Researcher: On the target, a Klebsiella pneumoniae tail fiber assembly protein, a methionine in a strand meets both CDR1 and CDR2 of our nanobody.

The target sequence is: MNELKYFISVDSASYVNGMFIAFNEQDEAKYKTQELIELSQSVFESVGPDSIYADGAVKQGAPRITQLDATQASAIQASLTDAAMQSISVLQLKLLAGRTLTDSEKNKLNTTLDYIDAVAAIDVNSAPDIIWPLCDDVG

The starting nanobody is: QVQLQESGGGLVQAGGSLRLSCAVSGIPLSLLNMYWYRQAPGKQRELVAIIPVYGSADYADSAKGRFTISRDNTKNTVYLQMDNLKPEDTAVYYCNANFGGTSYWGQGTQVTVSS

Predicted complex (target, then binder):
């Protein structure tokens, strides 16, 4: 019913070490008395392992808690590629049917292809020292 | 491939309990912030609970005191224990995680609470 509010905490090295959702005004008041950083929903949802907060933004930090082996990294690489391909599948169908994409559709296609290339370029044997690319716009 | 699969839904009488499971494959659960959402017919999807990789769980007001989210990293599974169920808890329940800028969703499990 009410708009949710999203907060994080960081450690002395700026790594995210807590995530909090205020479901009501009482929660929000409680969290605002703490040293927490309020984020938009989309930024909060982008927080993952080894995220840092710097310069007013959440960024991927160097691996500190992400401990993947090469097999796990390969599985993630495949899954990210499959999800990205799925997100542009309608655009692929439009091109096969001979249709012209709009400028917005072209931008999404090219951005997603660049992401796929970045994911494919990851050397999974460098796990756990992998920095995973982010897909800027999923819709 | 990263996959999320919910199970444990069903038909239960009001006042009863269910435990939902979300089995995660393709990535260690210890790396994920895990969410439970629900969507009743004709309503918008709503967040029920989160168990973050950092910190303790948080719950929607409708769930506080009745639902408990937990994780078992050795089984790579997240649970939602739902006690004292009410007819208004009837919904499809989804688990969700975000990783690498991609949102992953299970197919959902139906919970139906009869009066």
């Amino acid at each position: 019913m009410n708009e949710l509010k999203y907060f994080i905490s960081v450690d002395s090295a700026s790594y995210v070490n807590g995530m909090f959702i205020a479901f009501n005004e009482q929660d929000e008041a409680k969290y605002k008395t703490q040293e927490l950083i309020e984020l938009s929903q989309s930024v909060f949802e982008s927080v993952g392992p080894d995220s840092i907060y710097a310069d007013g933004a959440v960024k991927q930090g160097a691996p500190r808690i992400t401990q993947l082996d090469a097999t796990q990294a390969s599985a993630i690489q495949a899954s990210l590629t499959d999800a990205a391909m799925q997100s542009i599948s309608v655009l692929q169908l439009k091109l096969l049917a001979g249709r012209t994409l709009t400028d917005s559709e072209k931008n999404k296609l090219n951005t997603t292809l660049d992401y796929i290339d970045a994911v494919a370029a990851i050397d999974v044997n460098s796990a756990p020292d992998i920095i995973w690319p982010l897909c800027d716009d999923v819709g | 491939q990263v996959q999320l699969q919910e199970s444990g839904g069903g038909l239960v009488q009001a006042g009863g309990s269910l435990r939902l499971s979300c089995a995660v494959s393709g990535i260690p659960l210890s790396l994920l912030n895990m969410y439970w959402y629900r969507q009743a017919p004709g309503k918008q999807r709503e967040l029920v609970a989160i168990i973050p990789v950092y910190g303790s769980a948080d719950y929607a007001d409708s769930a506080k005191g009745r639902f408990t989210i937990s994780r078992d990293n050795t089984k790579n599974t997240v649970y939602l224990q739902m006690d004292n169920l009410k007819p208004e808890d009837t919904a499809v329940y989804y688990c969700n995680a975000n990783f690498g800028g991609t949102s992953y969703w299970g197919q959902g499990t139906q919970v139906t609470v009869s009066s």

Modeller: That is Met19, numbering sequentially along each chain rather than by an antibody scheme. The structures here, and every verdict on binding, are computed rather than measured.

Researcher: Binder Asn33 in CDR1 rests on target Met19 and hydrogen-bonds to the Val47 backbone, while binder Tyr104 grazes Ser79 and Leu80. Would N33R+Y104L beat the starting design?

Modeller: Probably not; it is predicted to fall far short, with no reliable pose. Arginine may be too long for asparagine's niche, though either mutation could be responsible.

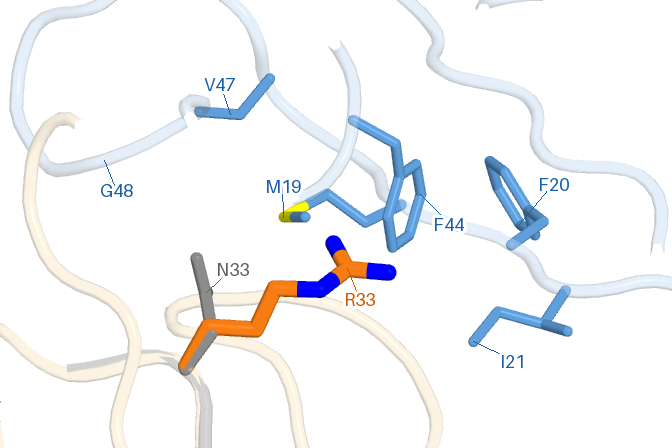
N33R overlaid on the earlier pose near Met19 and Val47, with the old side chain gray, the new one orange and target residues blue. In every panel, a dashed line is a polar contact in that particular model; the text goes by what most predictions agree on, which may be fewer bonds.

Researcher: Binder Tyr54 in CDR2 covers target Val16 through Met19 and Ile65, and hydrogen-bonds to the Met19, Gly48 and Asp50 backbones. What does Y54L do?

Modeller: Predicted binding strengthens, making this the working design. Leucine keeps the Met19 backbone bond and sits against Val16, Met19 and Pro49, while binder Val53 gains Gly48 and Pro49. Nonpolar packing seems to matter more here than tyrosine's hydroxyl.

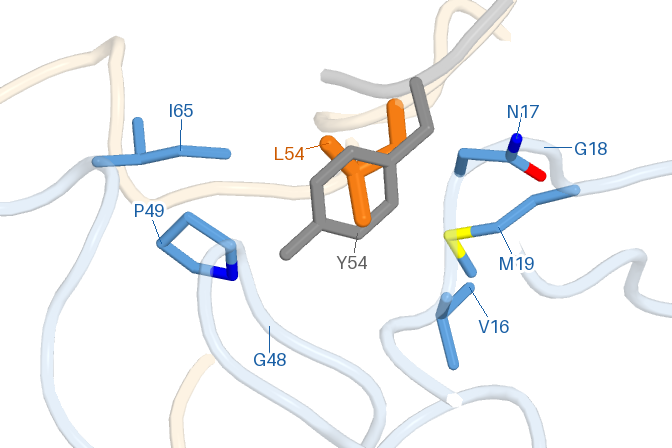
Y54L among target Val16, Met19, Pro49 and Ile65.

Researcher: Binder Pro52 leans on target Met19, and binder Tyr59 brushes Phe23. Describe the affinity change from P52A+Y59P.

Modeller: Predicted affinity falls sharply, and no credible pose emerges. Removing one proline and adding another could distort CDR2.

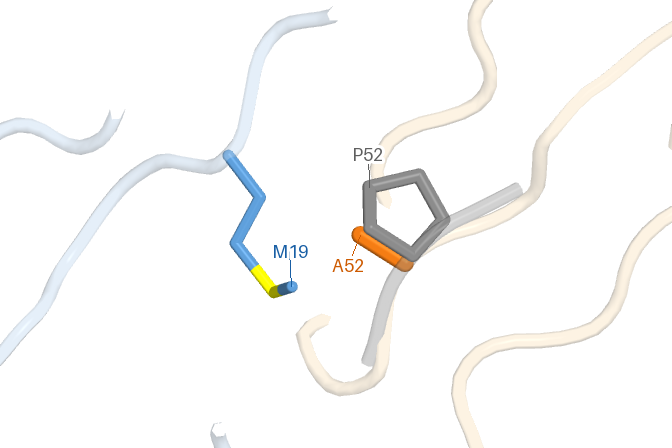
P52A overlaid on the earlier pose beside target Met19.

Researcher: Binder Gly26 and Pro28 both skim target Ile76, and Gly26 also Ser79. Plainly, does G26H+P28S help or harm?

Modeller: It harms predicted binding greatly. His26 only grazes Ala75, and Ser28 Gln72. The pose shifts, and binder Phe99 leaves Leu80 and Trp132. The glycine and proline may shape CDR1.

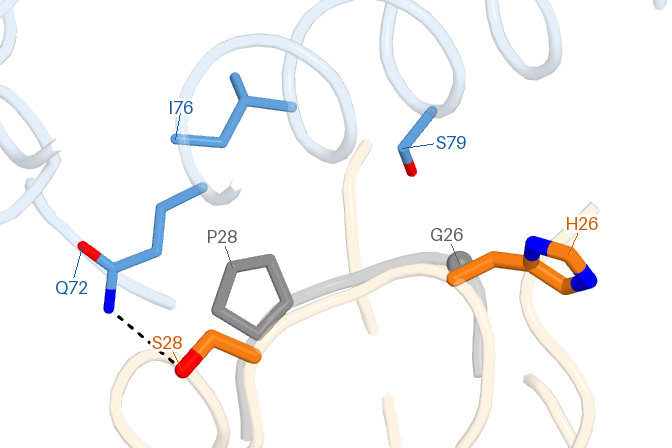
G26H+P28S near target Gln72, Ile76 and Ser79.

Researcher: Binder Leu54 lies against target Val16, Met19 and Pro49, and binder Asp58 against Phe23. What would you expect from L54F+D58N?

Modeller: Stronger binding, probably, so both enter the working design. Phe54 gives up the Met19 backbone bond but spans Val16, Asn17, Pro49 and Ile65. Asn58 meets Phe20 and hydrogen-bonds to the Ile21 backbone. Broader packing or shedding a charge near target Asp27 could explain the gain.

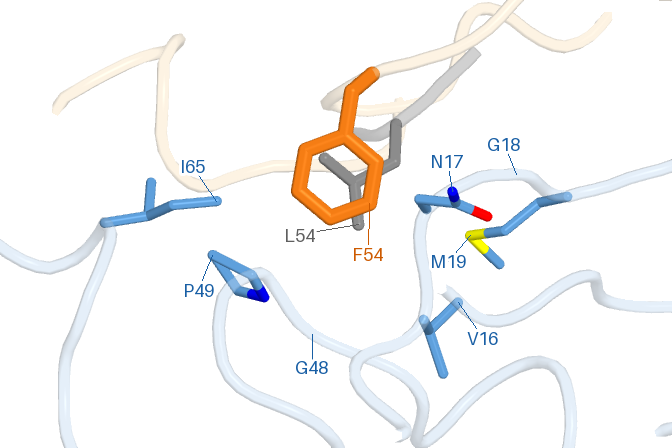
L54F among target Val16, Asn17, Pro49 and Ile65.

Researcher: Binder Pro28 now contacts target Leu68 and Gln72, and binder Phe99 in CDR3 contacts Ile76. Would P28Y+F99R beat the working design?

Modeller: Probably not; the prediction is worse. Tyr28 reaches Thr71, Gln72 and Ala75, but Arg99 hardly meets Ser79. The binder shifts, and its Ile27 and Leu31 lose hydrophobic contacts, which may outweigh the new ones.

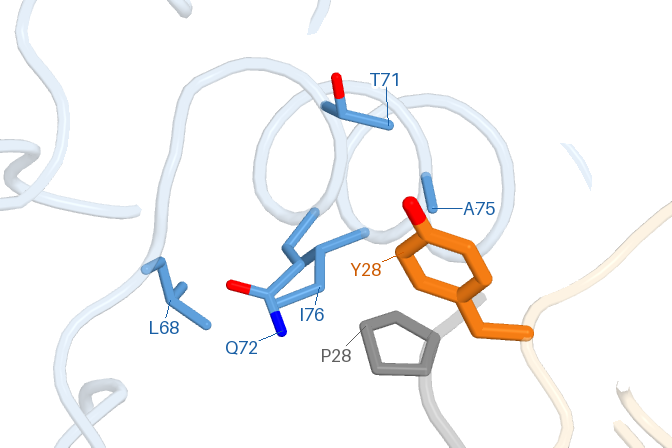
P28Y beside target Leu68, Thr71, Gln72 and Ala75.

Researcher: Binder Tyr104 lightly touches target Ser79 and Ala83. What consequence does Y104R have?

Modeller: Modelled binding weakens. Arginine finds no stable partner, binder Pro28 loses Leu68, and binder Thr102 loses Ala83. The ring may support the neighbouring loops.

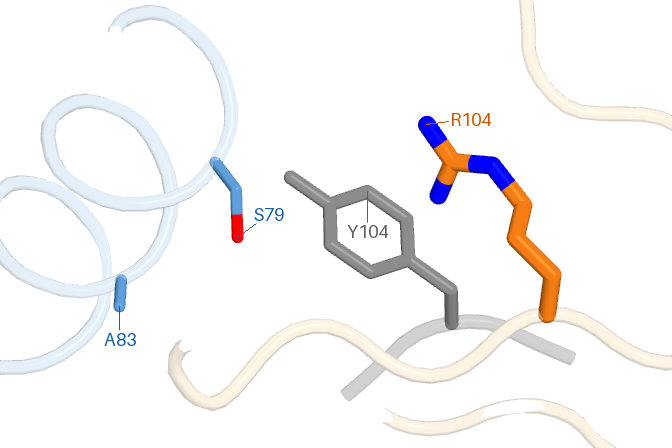
Y104R near target Ser79 and Ala83.

Researcher: Take binder Phe99, on target Ile76, by itself. How does affinity change with F99R?

Modeller: Predicted affinity falls, despite a new salt bridge to Asp136. The pose moves, and binder Ile27, Pro28 and Leu31 lose Ile76, Leu68 and Thr66 respectively. The charge pair apparently cannot repay that packing.

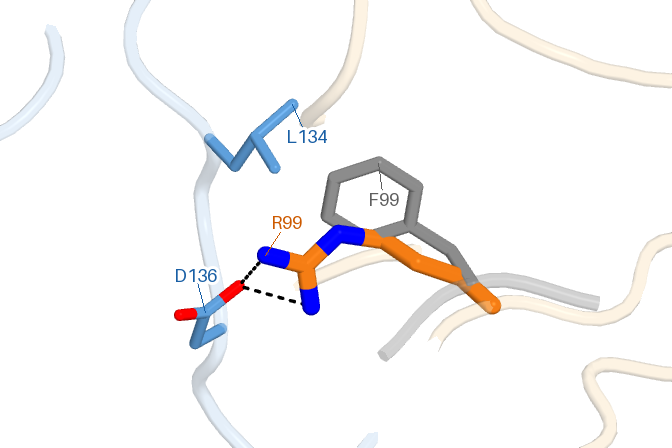
F99R near target Leu134 and Asp136, with the old binder laid onto the new pose.

Researcher: Binder Gly100 just brushes target Leu80, Tyr115 and Cys135. Does G100N help or harm?

Modeller: Neither, really, in the prediction, so glycine stays. Asn100 meets Leu134 and forms a backbone bond with Cys135, while binder Thr102 loses Ala83. Other contacts also appear, yet bring no clear advantage.

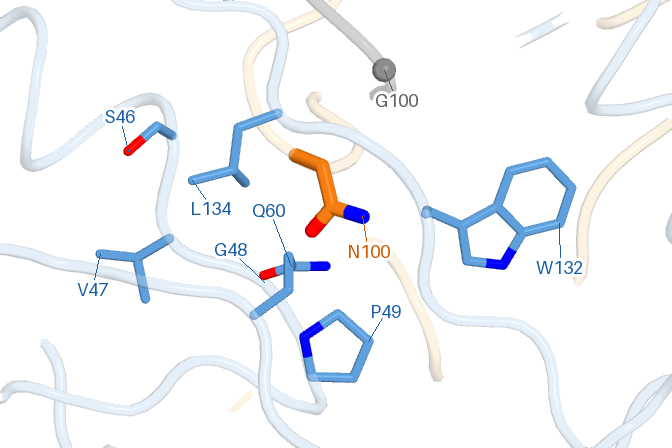
G100N near target Trp132 and Leu134, with the old binder laid onto the new pose.

Researcher: Binder Leu31 nestles against target Pro49, Thr66 and Leu68, and Phe99 against Ile76. What would you expect from L31D+F99W?

Modeller: Weaker binding, likely. Asp31 barely reaches Pro49, Trp99 has no lasting contact, and the pose shifts. A charge may suit that largely nonpolar patch poorly, or tryptophan may be too bulky.

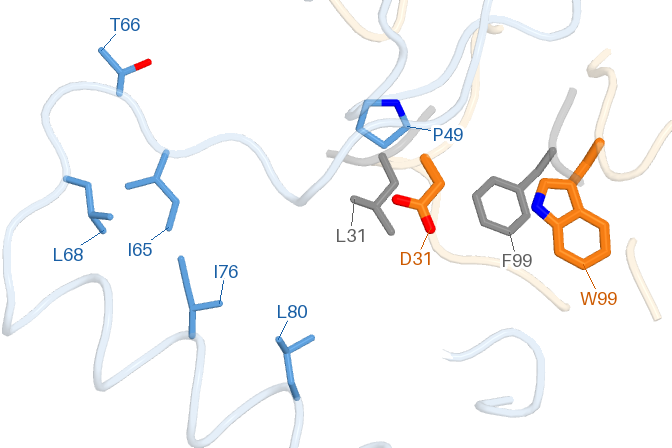
L31D+F99W near target Pro49, Thr66, Leu68 and Ile76.

Researcher: With binder Phe99 on target Ile76 and binder Thr102 on Ala83, would F99D+T102L outdo the working design?

Modeller: Probably not; it is predicted to fall short. Asp99 skims Gly48 and Pro49, Leu102 finds no steady partner, and the shifted binder loses its CDR1 contacts with Leu68. Removing the ring may again unsettle CDR1, though Leu102 could contribute.

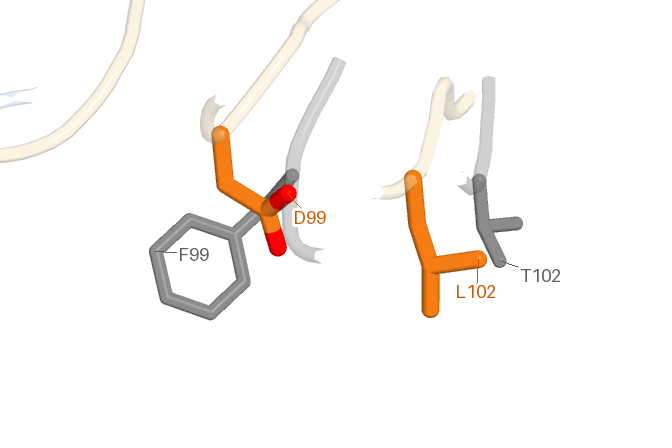
F99D+T102L, with the old binder laid onto the new pose and no target residue close enough to draw.

Researcher: Binder Asn58 touches target Phe20 and bonds to the Ile21 backbone, while binder Asn98 touches Glu45. What does N58S+N98S do?

Modeller: Computed binding weakens. Ser98 keeps Glu45 and adds a hydrogen bond to its backbone, but Ser58 merely grazes Phe23. Serine may be too short to reach the strand.

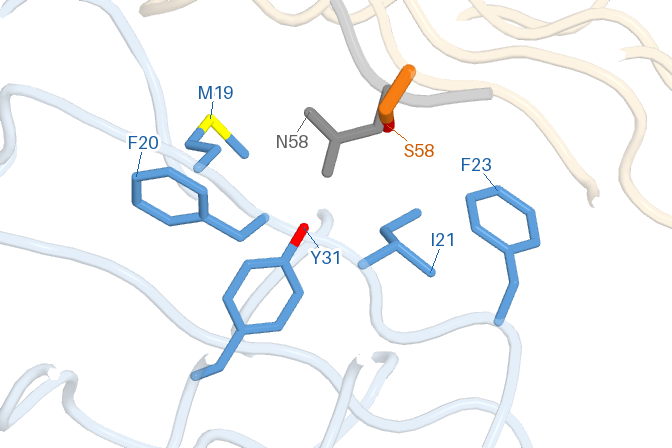
N58S near target Phe20, Ile21 and Phe23.

Researcher: Binder Ile50 sits on target Ile21 and Phe44, and Tyr59 brushes Phe23. Describe the affinity change from I50M+Y59I.

Modeller: Predicted affinity rises, and both join the working design. Met50 keeps those partners and adds Met19, while Ile59 stays marginal. Binder Asn58 gains Ile21 packing and a Met19 backbone bond. Flexible methionine may fill this hydrophobic patch better, although it is not tested alone.

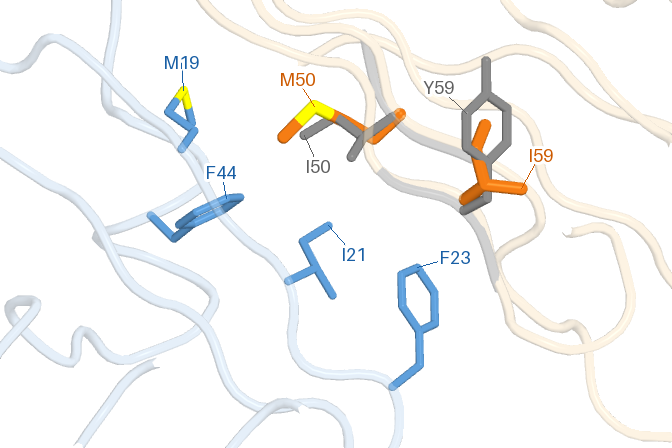
I50M+Y59I near target Met19, Ile21, Phe23 and Phe44, with the old binder laid onto the new pose.

Researcher: Binder Leu31 now touches target Pro49, and Phe54 covers Val16 through Met19 and Ile65. Does L31V+F54K help or harm?

Modeller: It harms predicted binding severely, leaving no dependable pose. Burying lysine's charge where a ring sat is a plausible cause, though the shorter Val31 may share the blame.

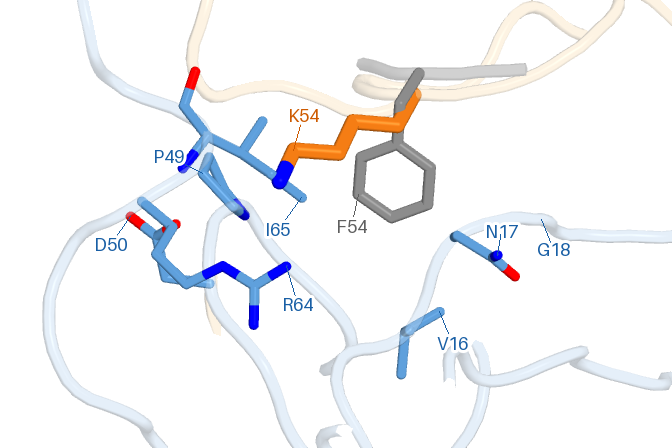
F54K overlaid on the earlier pose near target Val16, Asn17, Pro49 and Ile65.

Researcher: Binder Val53 rests on target Pro49. What would you expect from V53G?

Modeller: Roughly unchanged binding, probably, so valine stays. Glycine makes no steady contact, and binder Asn98 loses Glu45, suggesting that neither contact contributes much.

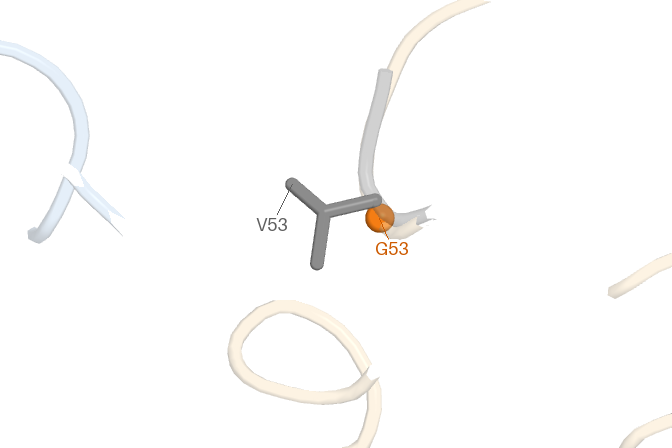
V53G, with the old binder laid onto the new pose and no target residue close enough to draw.

Researcher: Binder Ile59 skims target Phe23, and Phe99 now lies on Leu134. Would I59Y+F99H beat the working design?

Modeller: Probably not; they are predicted to be about even, so neither is kept. Tyr59 still only skims Phe23, and His99 has no stable partner. This hints that Met50 drove the earlier gain, and that position 99 can be less demanding in this pose.

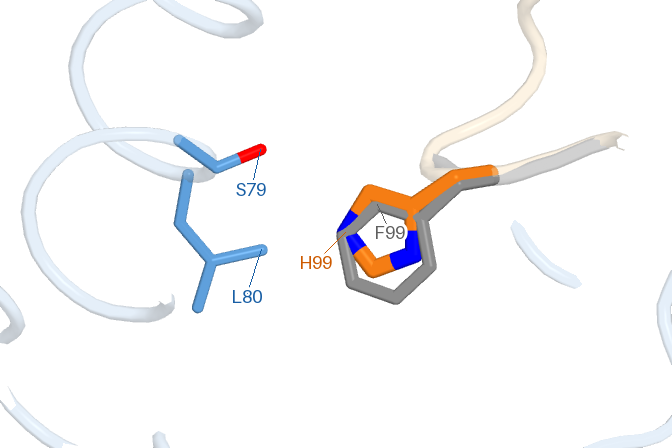
F99H near target Ser79 and Leu80, with the old binder laid onto the new pose.

Researcher: Which design comes out best overall?

Modeller: The one carrying I50M+Y54F+D58N+Y59I. Its predicted binding is far better than the starting design's, with moderate confidence in the interface.

Its sequence is: QVQLQESGGGLVQAGGSLRLSCAVSGIPLSLLNMYWYRQAPGKQRELVAMIPVFGSANIADSAKGRFTISRDNTKNTVYLQMDNLKPEDTAVYYCNANFGGTSYWGQGTQVTVSS

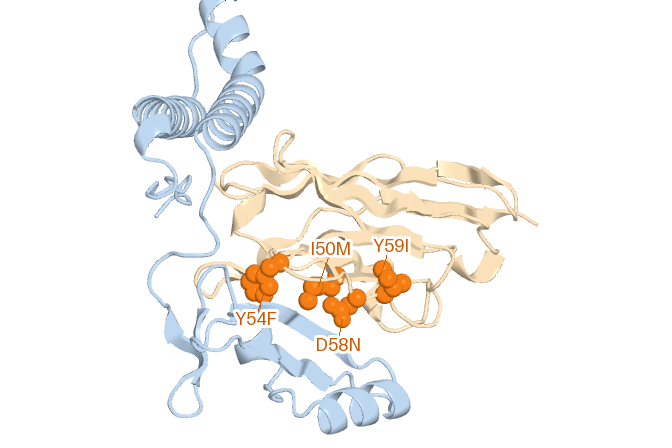
The whole final complex, with the target pale blue, the binder pale orange and side chains that differ from the start as orange spheres.

Researcher: So what does this target want from a binder?

Modeller: The predictions favor hydrophobic coverage around target Met19, chiefly from CDR2. That means a flexible nonpolar side chain at binder position 50 against Met19, Ile21 and Phe44, and a nonpolar one at 54, with phenylalanine in the best design. At 58, they favor a neutral amide long enough to hydrogen-bond to the strand's backbone. Binder Asn33 and Pro52 on Met19, Leu31 on Pro49, and Leu47 on Leu4, Ile21 and Phe23 complete that surface.

Positions 53 and 100 look more tolerant, as does 59 for tyrosine or isoleucine. The predictions disfavor arginine at 99 or 104. From paired mutations only, they also caution against charges at 31, 33, 54 or 99, and against disturbing the loop prolines. Above all, they disfavor trading established hydrophobic packing for an isolated salt bridge.